Interviewer: What is the target?

Designer: It is a Listeria protein of the MmcQ/YjbR family of DNA-binding proteins.

Interviewer: Its sequence is: MNYEQTLQEKVALCLTLQGAKETFPFDNKMHALTIGGKIFALIHMYHGDLFVSVKCQPEKIDQLRDEYQSIIPGYHLNKKHWITLVINEKYDVEPKIEMALIQNSYQLIFDKLPKKAQYTVKFSTND

The binder is a nanobody, starting from: QVQLVESGGGSVQAGGSLRLSCAASGSISNFVLVGWFRQAPGKEREGVAALLRGSGTKYYADSVKGRFTVSLDNAKNTVYLQMNSLKPEDTALYYCAAYRKRRTGGEVTRGVLYWGQGTQVTVSA

The two are predicted to dock like this:
Amino acid sequence: MNYEQTLQEKVALCLTLQGAKETFPFDNKMHALTIGGKIFALIHMYHGDLFVSVKCQPEKIDQLRDEYQSIIPGYHLNKKHWITLVINEKYDVEPKIEMALIQNSYQLIFDKLPKKAQYTVKFSTND
Amino acid sequence: QVQLVESGGGSVQAGGSLRLSCAASGSISNFVLVGWFRQAPGKEREGVAALLRGSGTKYYADSVKGRFTVSLDNAKNTVYLQMNSLKPEDTALYYCAAYRKRRTGGEVTRGVLYWGQGTQVTVSA
Repeated sequence: MNYEQTLQEKVALCLTLQGAKETFPFDNKMHALTIGGKIFALIHMYHGDLFVSVKCQPEKIDQLRDEYQSIIPGYHLNKKHWITLVINEKYDVEPKIEMALIQNSYQLIFDKLPKKAQYTVKFSTND
Repeated sequence: QVQLVESGGGSVQAGGSLRLSCAASGSISNFVLVGWFRQAPGKEREGVAALLRGSGTKYYADSVKGRFTVSLDNAKNTVYLQMNSLKPEDTALYYCAAYRKRRTGGEVTRGVLYWGQGTQVTVSA
């Protein structure tokens, strides 16, 4: 697996979402994907694995972790509301499910934005 | 800066076919993702198809799976969307999108997402 290529692919997928921006709040290796200044995905390498952390409804986390070996509680984030996709040679999450989890996180973050910020995100340019 | 220009839209009867083209104004060698999105009046923009250049992985919305095919011609710097078995619900403004790696002093640090202006597809019953 080419981890740098895979990292850039996950960043690219996130950036297709309306108003999404890539930021580096900690260092140049930790890619924070934001809307309205709030993180909906955090993407970085950790001990040889690619970590993609996204927000999830607390009531769904146990089922996801039971179904997918590659899904663990959120690293560096509130474990009651975040999950981490551990991407390596044993990664077991299908692309469609992965994208749905990213989109779900986006929506959860968007829904909690102040209405003015929601408007800005909806009508921002994509450059 | 890269510019994306869509073409190939138009009006067609249900069951017909169209091929959309998206020409890039520069080299696409650093593109990570190329894809197609659409927006119908009064609806949110939705992803239709995407291609990840490195892995070759293709994504399709459930509503178009089996009918639409995304492809890339590297020699022409052009992304295609072949649309077969078109339905009235496929009527929308179709946008091309591309994610490109950015170089800063020869280092790849962050990318840029580009959007085209859109091309209209209208499918009549």

Which site is involved?

Designer: A mostly helical surface, including target residues between Glu4 and Thr16 and between Pro95 and Met99, with nearby strand and loop residues. Numbering is sequential along each chain, not by an antibody scheme. Structures and outcomes alike are computed rather than measured, with binding predicted from a model's score for the interface.

Interviewer: What does Y59F do in the binder's CDR2?

Designer: It ranks about level with the starting design, which stays the reference, meaning the best design so far. Neither is placed confidently on the target, but the hydroxyl seems dispensable.

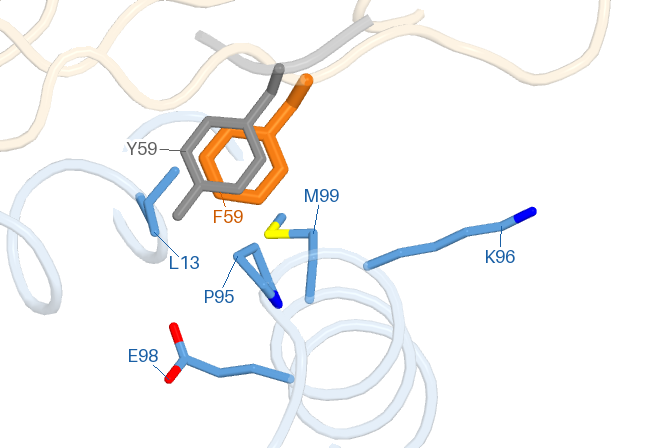
Y59F, with the old side chain gray, the new one orange, and target Leu13, Pro95, Lys96, Glu98 and Met99 blue. Dashes in these pictures mark polar contacts in a single prediction; some don't hold up in repeat predictions, and the text doesn't count them.

Interviewer: And Y59R?

Designer: That mutant ranks lower. A long, positive side chain replaces the ring, with no reliable pose to explain the loss.

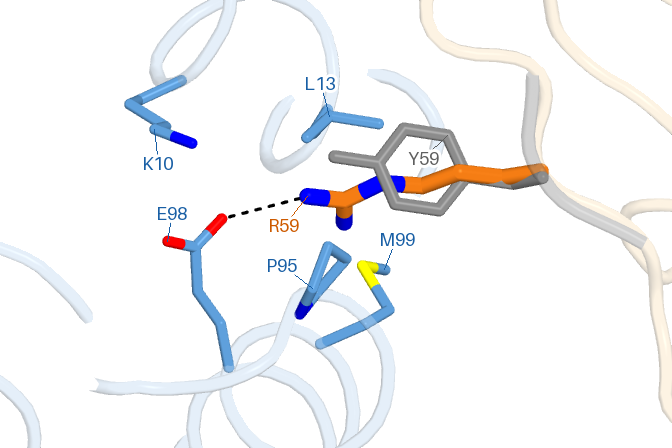
Y59R with target Lys10, Leu13, Pro95, Glu98 and Met99.

Interviewer: What about Y59Q?

Designer: The ranking hardly moves, and placement remains uncertain. Since neutral glutamine is tolerated, arginine's problem may be charge or length rather than the missing ring.

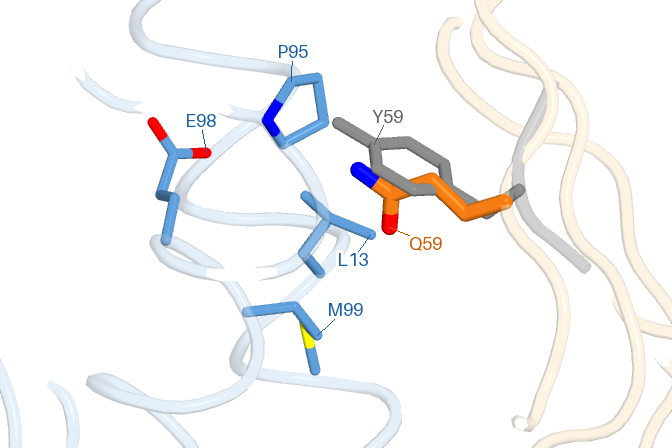
Y59Q with target Leu13, Pro95, Glu98 and Met99.

Interviewer: How does Y99L fare in CDR3?

Designer: It is inferior by the score. Leucine lacks tyrosine's broad ring and hydroxyl, though no dependable contacts show which matters.

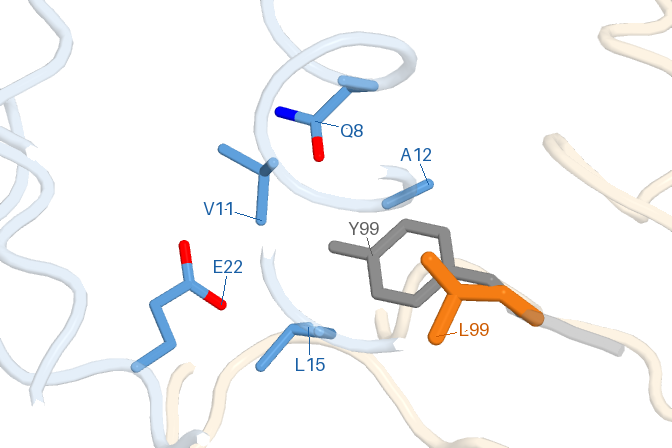
Y99L with target Gln8, Val11, Ala12, Leu15 and Glu22.

Interviewer: And V32F in CDR1?

Designer: It is expected to be a weaker binder. The ring may be too bulky, but the geometry is too uncertain to tell.

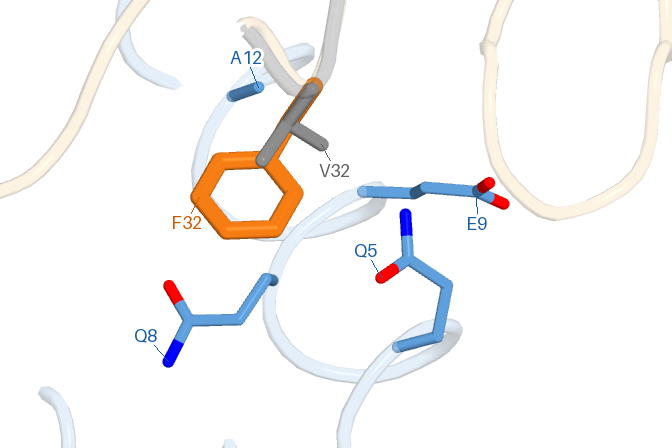
V32F with target Gln5, Gln8, Glu9 and Ala12.

Interviewer: What happens with R110H in CDR3?

Designer: It roughly ties with the reference. A shorter, mostly neutral side chain is tolerated, without settling how the nanobody sits.

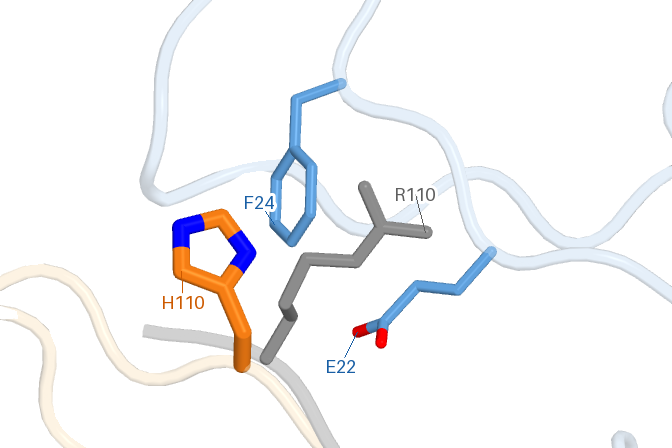
R110H with target Glu22 and Phe24.

Interviewer: And L52R in CDR2?

Designer: This ranks lower. It puts a charge in place of a compact hydrophobic group, but there are no trustworthy contacts to compare.

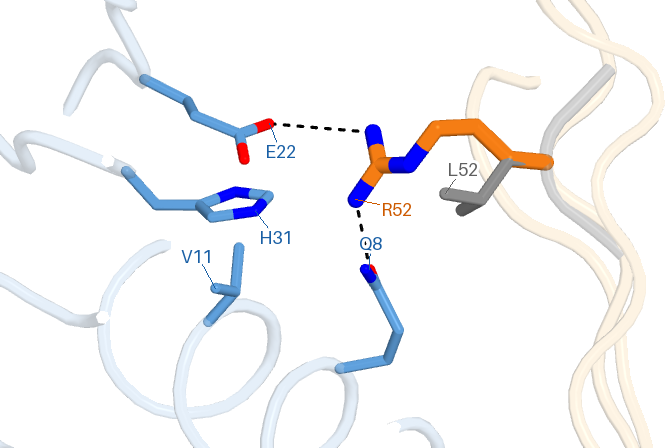
L52R, with the old binder laid onto the new pose, and target Gln8, Val11, Glu22 and His31.

Interviewer: What of L113T in CDR3?

Designer: Weaker binding is predicted. Threonine is smaller and more polar, so lost hydrophobic surface is a possible cause, though the pose is unresolved.

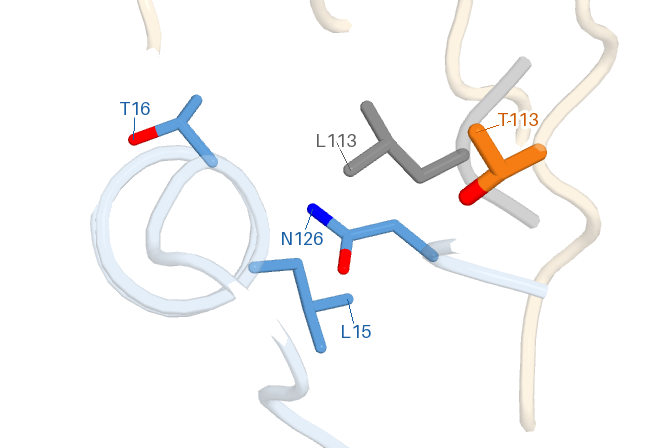
L113T with target Leu15, Thr16 and Asn126.

Interviewer: How does R110N compare?

Designer: It ranks about the same, again without a reliable placement. Like histidine, asparagine suggests that the starting design does not depend on a positive charge here.

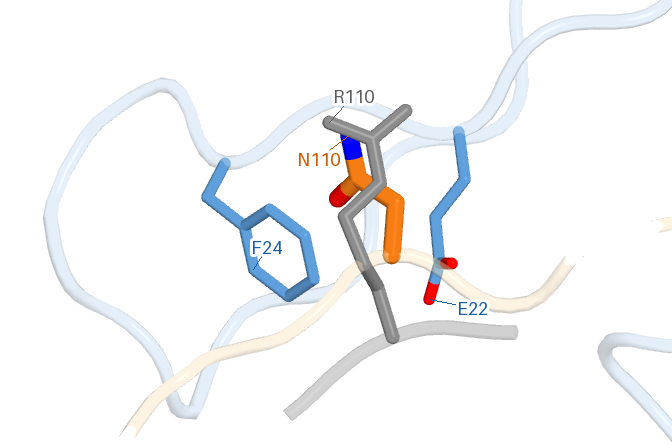
R110N with target Glu22 and Phe24.

Interviewer: And L52W?

Designer: By the score, it is inferior. Contacts offer no explanation, but tryptophan and arginine are both larger than leucine, so room may be limited.

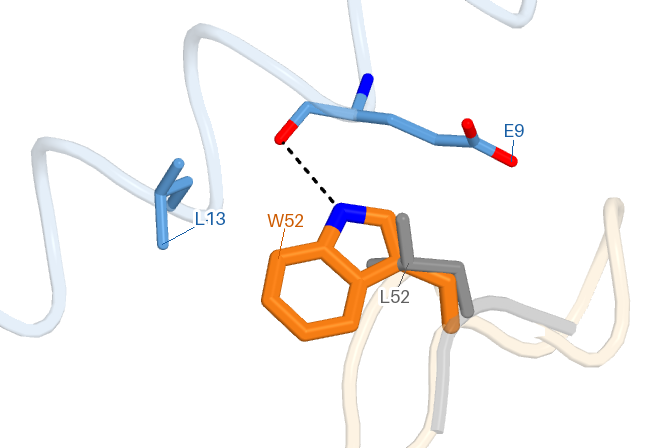
L52W with target Glu9 and Leu13.

Interviewer: What does K101L do in CDR3?

Designer: It ranks far higher and becomes the reference. The nanobody now has a confident pose, with Leu101 against target Gln8. Leucine may be easier to bury beside a helix than charged lysine, although that contact alone hardly explains so large a gain.

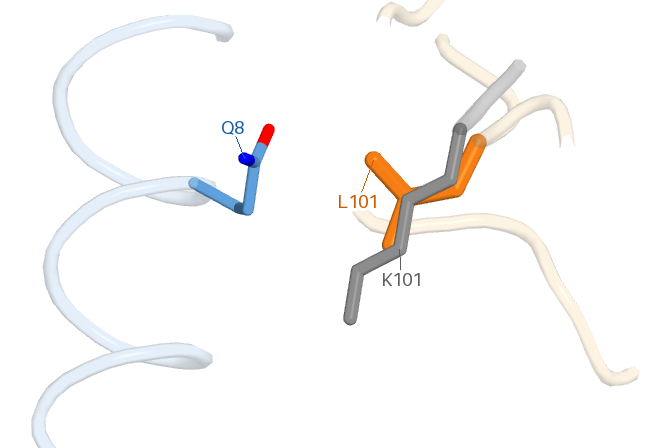
K101L with target Gln8.

Interviewer: On that background, what about T57R in CDR2?

Designer: The mutant ranks lower. Both side chains rest on target Pro95, but arginine brings a positive charge near target Lys10, suggesting repulsion. Binder Val108 also loses its packing against target Phe24 and Asn28.

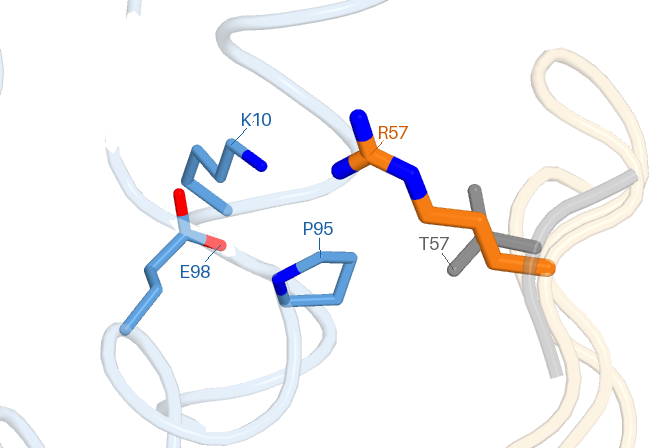
T57R with target Lys10, Pro95 and Glu98.

Interviewer: And V108P in CDR3?

Designer: This is expected to be a stronger binder, and the substitution joins K101L in the reference. Proline keeps valine's contacts with target Phe24 and Asn28, while binder Ser55 gains a hydrogen bond to target Glu9. Because proline restricts the backbone, it may hold the loop in a suitable shape.

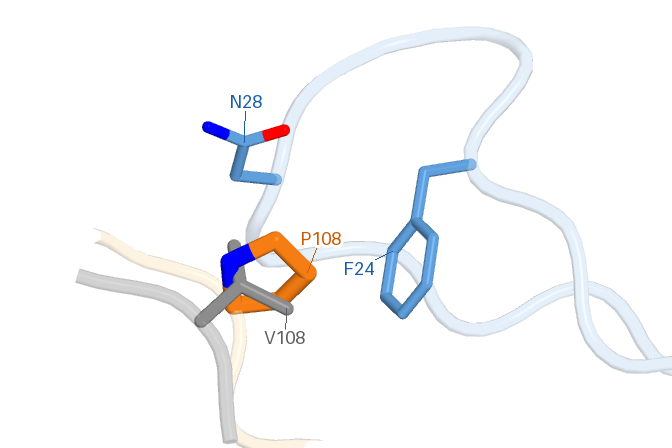
V108P with target Phe24 and Asn28.

Interviewer: What about R100P in the same loop?

Designer: It is superior by the score and is carried forward too. Arg100 has no steady target contact, and Pro100 only grazes target Gln8, so the effect is probably indirect, perhaps through loop shape. Binder Tyr99 gains packing against target Val11, binder Arg102 a backbone hydrogen bond to target Gln8, and binder Arg45 a hydrogen bond to target Asn126. These apparently outweigh the lost hydrogen bonds from binder Gly54 and Ser55 to target Glu9.

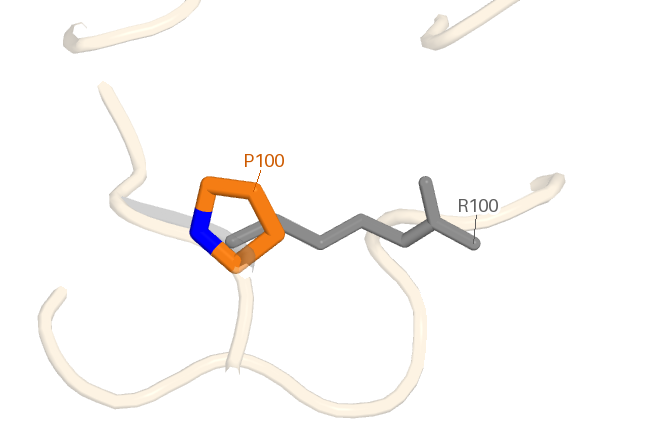
R100P, with no target residue close enough to be drawn.

Interviewer: How does T57R fare on this reference?

Designer: Again it ranks lower. Arginine keeps threonine's contact with target Pro95 but approaches target Lys10. No contacts are lost elsewhere this time, which strengthens the case for charge repulsion.

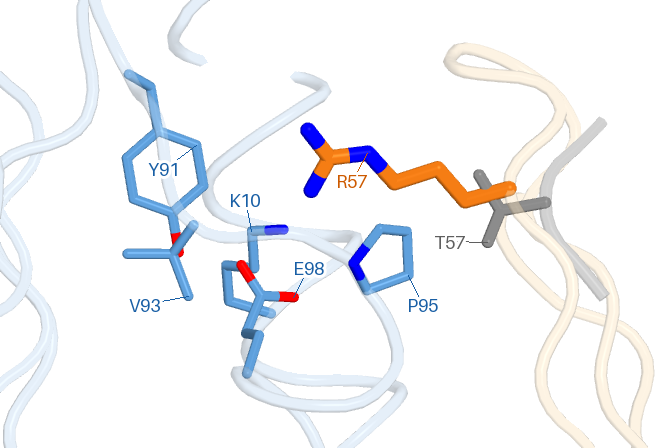
T57R with target Lys10, Tyr91, Val93, Pro95 and Glu98.

Interviewer: And R110E?

Designer: A weaker binder is expected. Arg110 lies against target Glu22 and near the like charge of target Lys21, whereas glutamate only brushes target Glu22 and Phe24. The hydrogen bond from binder Arg45 to target Asn126 also goes. Reversing the charge may cost packing and trade one repulsion for another. That would fit the tolerance of histidine and asparagine, though those results come from the starting design.

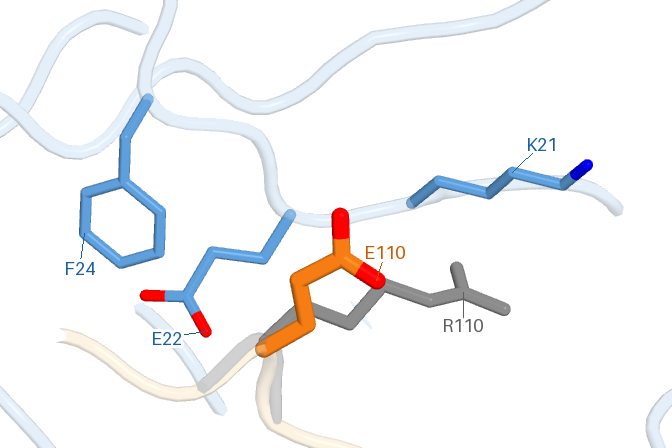
R110E with target Lys21, Glu22 and Phe24.

Interviewer: What does V112K do in CDR3?

Designer: It ranks below the reference. Valine lightly touches target Leu15, while lysine makes only glancing contact with target Asp127, without a salt bridge. Binder Gly54 regains its backbone hydrogen bond to target Glu9, but binder Arg45 loses its hydrogen bond to target Gln18. The added charge seems to bring little in return.

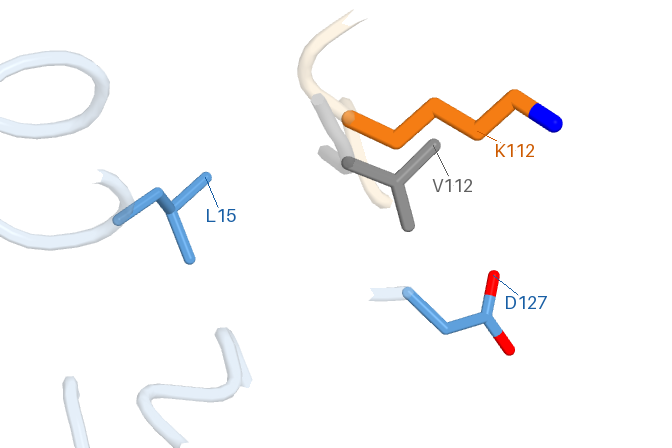
V112K with target Leu15 and Asp127.

Interviewer: And V32A?

Designer: That mutant is inferior by the score. Valine fits against target Gln8 and Glu9, while alanine scarcely reaches Glu9. Binder Gly54 recovers its backbone hydrogen bond to target Glu9, and binder Leu101 its packing on target Gln8, but these do not compensate. With phenylalanine also ranking lower earlier, the position appears to prefer an intermediate size.

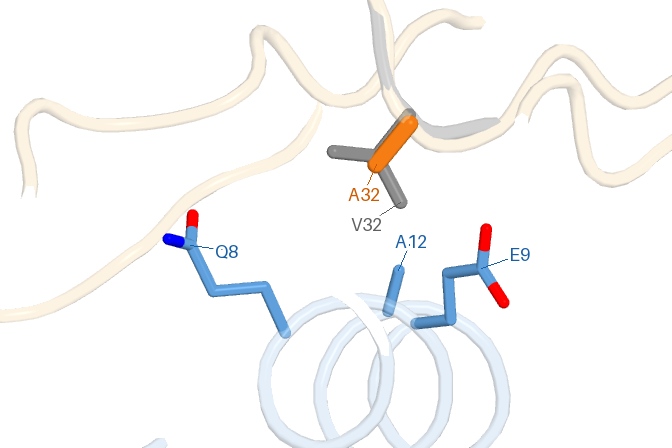
V32A with target Gln8, Glu9 and Ala12.

Interviewer: Which design is best overall?

Designer: The one combining K101L, V108P and R100P. It ranks far higher than the start, and its predicted interface is confident. Its sequence is: QVQLVESGGGSVQAGGSLRLSCAASGSISNFVLVGWFRQAPGKEREGVAALLRGSGTKYYADSVKGRFTVSLDNAKNTVYLQMNSLKPEDTALYYCAAYPLRRTGGEPTRGVLYWGQGTQVTVSA

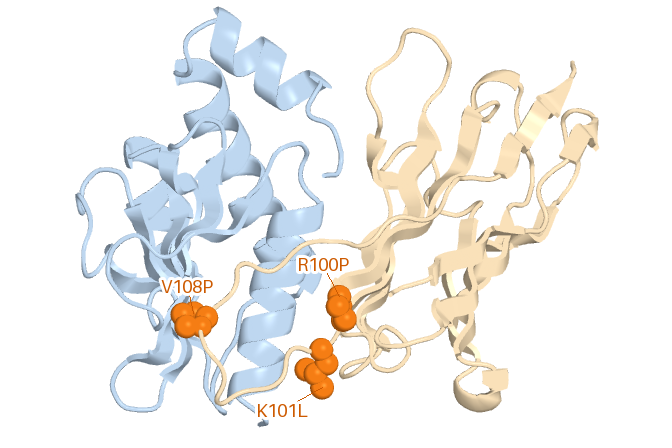
The whole final complex, with the target pale blue, the binder pale orange and the side chains changed by R100P, K101L and V108P as orange spheres.

Interviewer: What does this target want from a binder?

Designer: The predictions favor hydrophobic and aromatic side chains along the target's N-terminal helix. Binder Val32 covers target Gln8 and Glu9, binder Leu52 meets target Glu9 and Leu13, binder Tyr99 spans target Val11, Ala12 and Leu15, and binder Leu113 lies on target Leu15 and Thr16. Every substitution tried at those positions ranks lower. Binder Leu33 and Phe37 extend the patch but are untested. Binder Tyr59 reaches target Leu13, Pro95 and Met99, though phenylalanine or glutamine serves about as well in the starting design.

Polar contacts surround that patch in the model, also from untested positions. Binder Glu44 and Arg102 form salt bridges with target Lys122 and Glu22 respectively, and binder Arg45 hydrogen-bonds to target Gln18 and Asn126.

In CDR3, the predictions favor leucine at 101 and prolines at 100 and 108, probably more for loop shape than for their sparse direct contacts. They disfavor arginine at binder positions 52, 57 and 59, lysine at 112, glutamate at 110, bulky rings at 32 and 52, and the smaller side chains tried at 32, 99 and 113.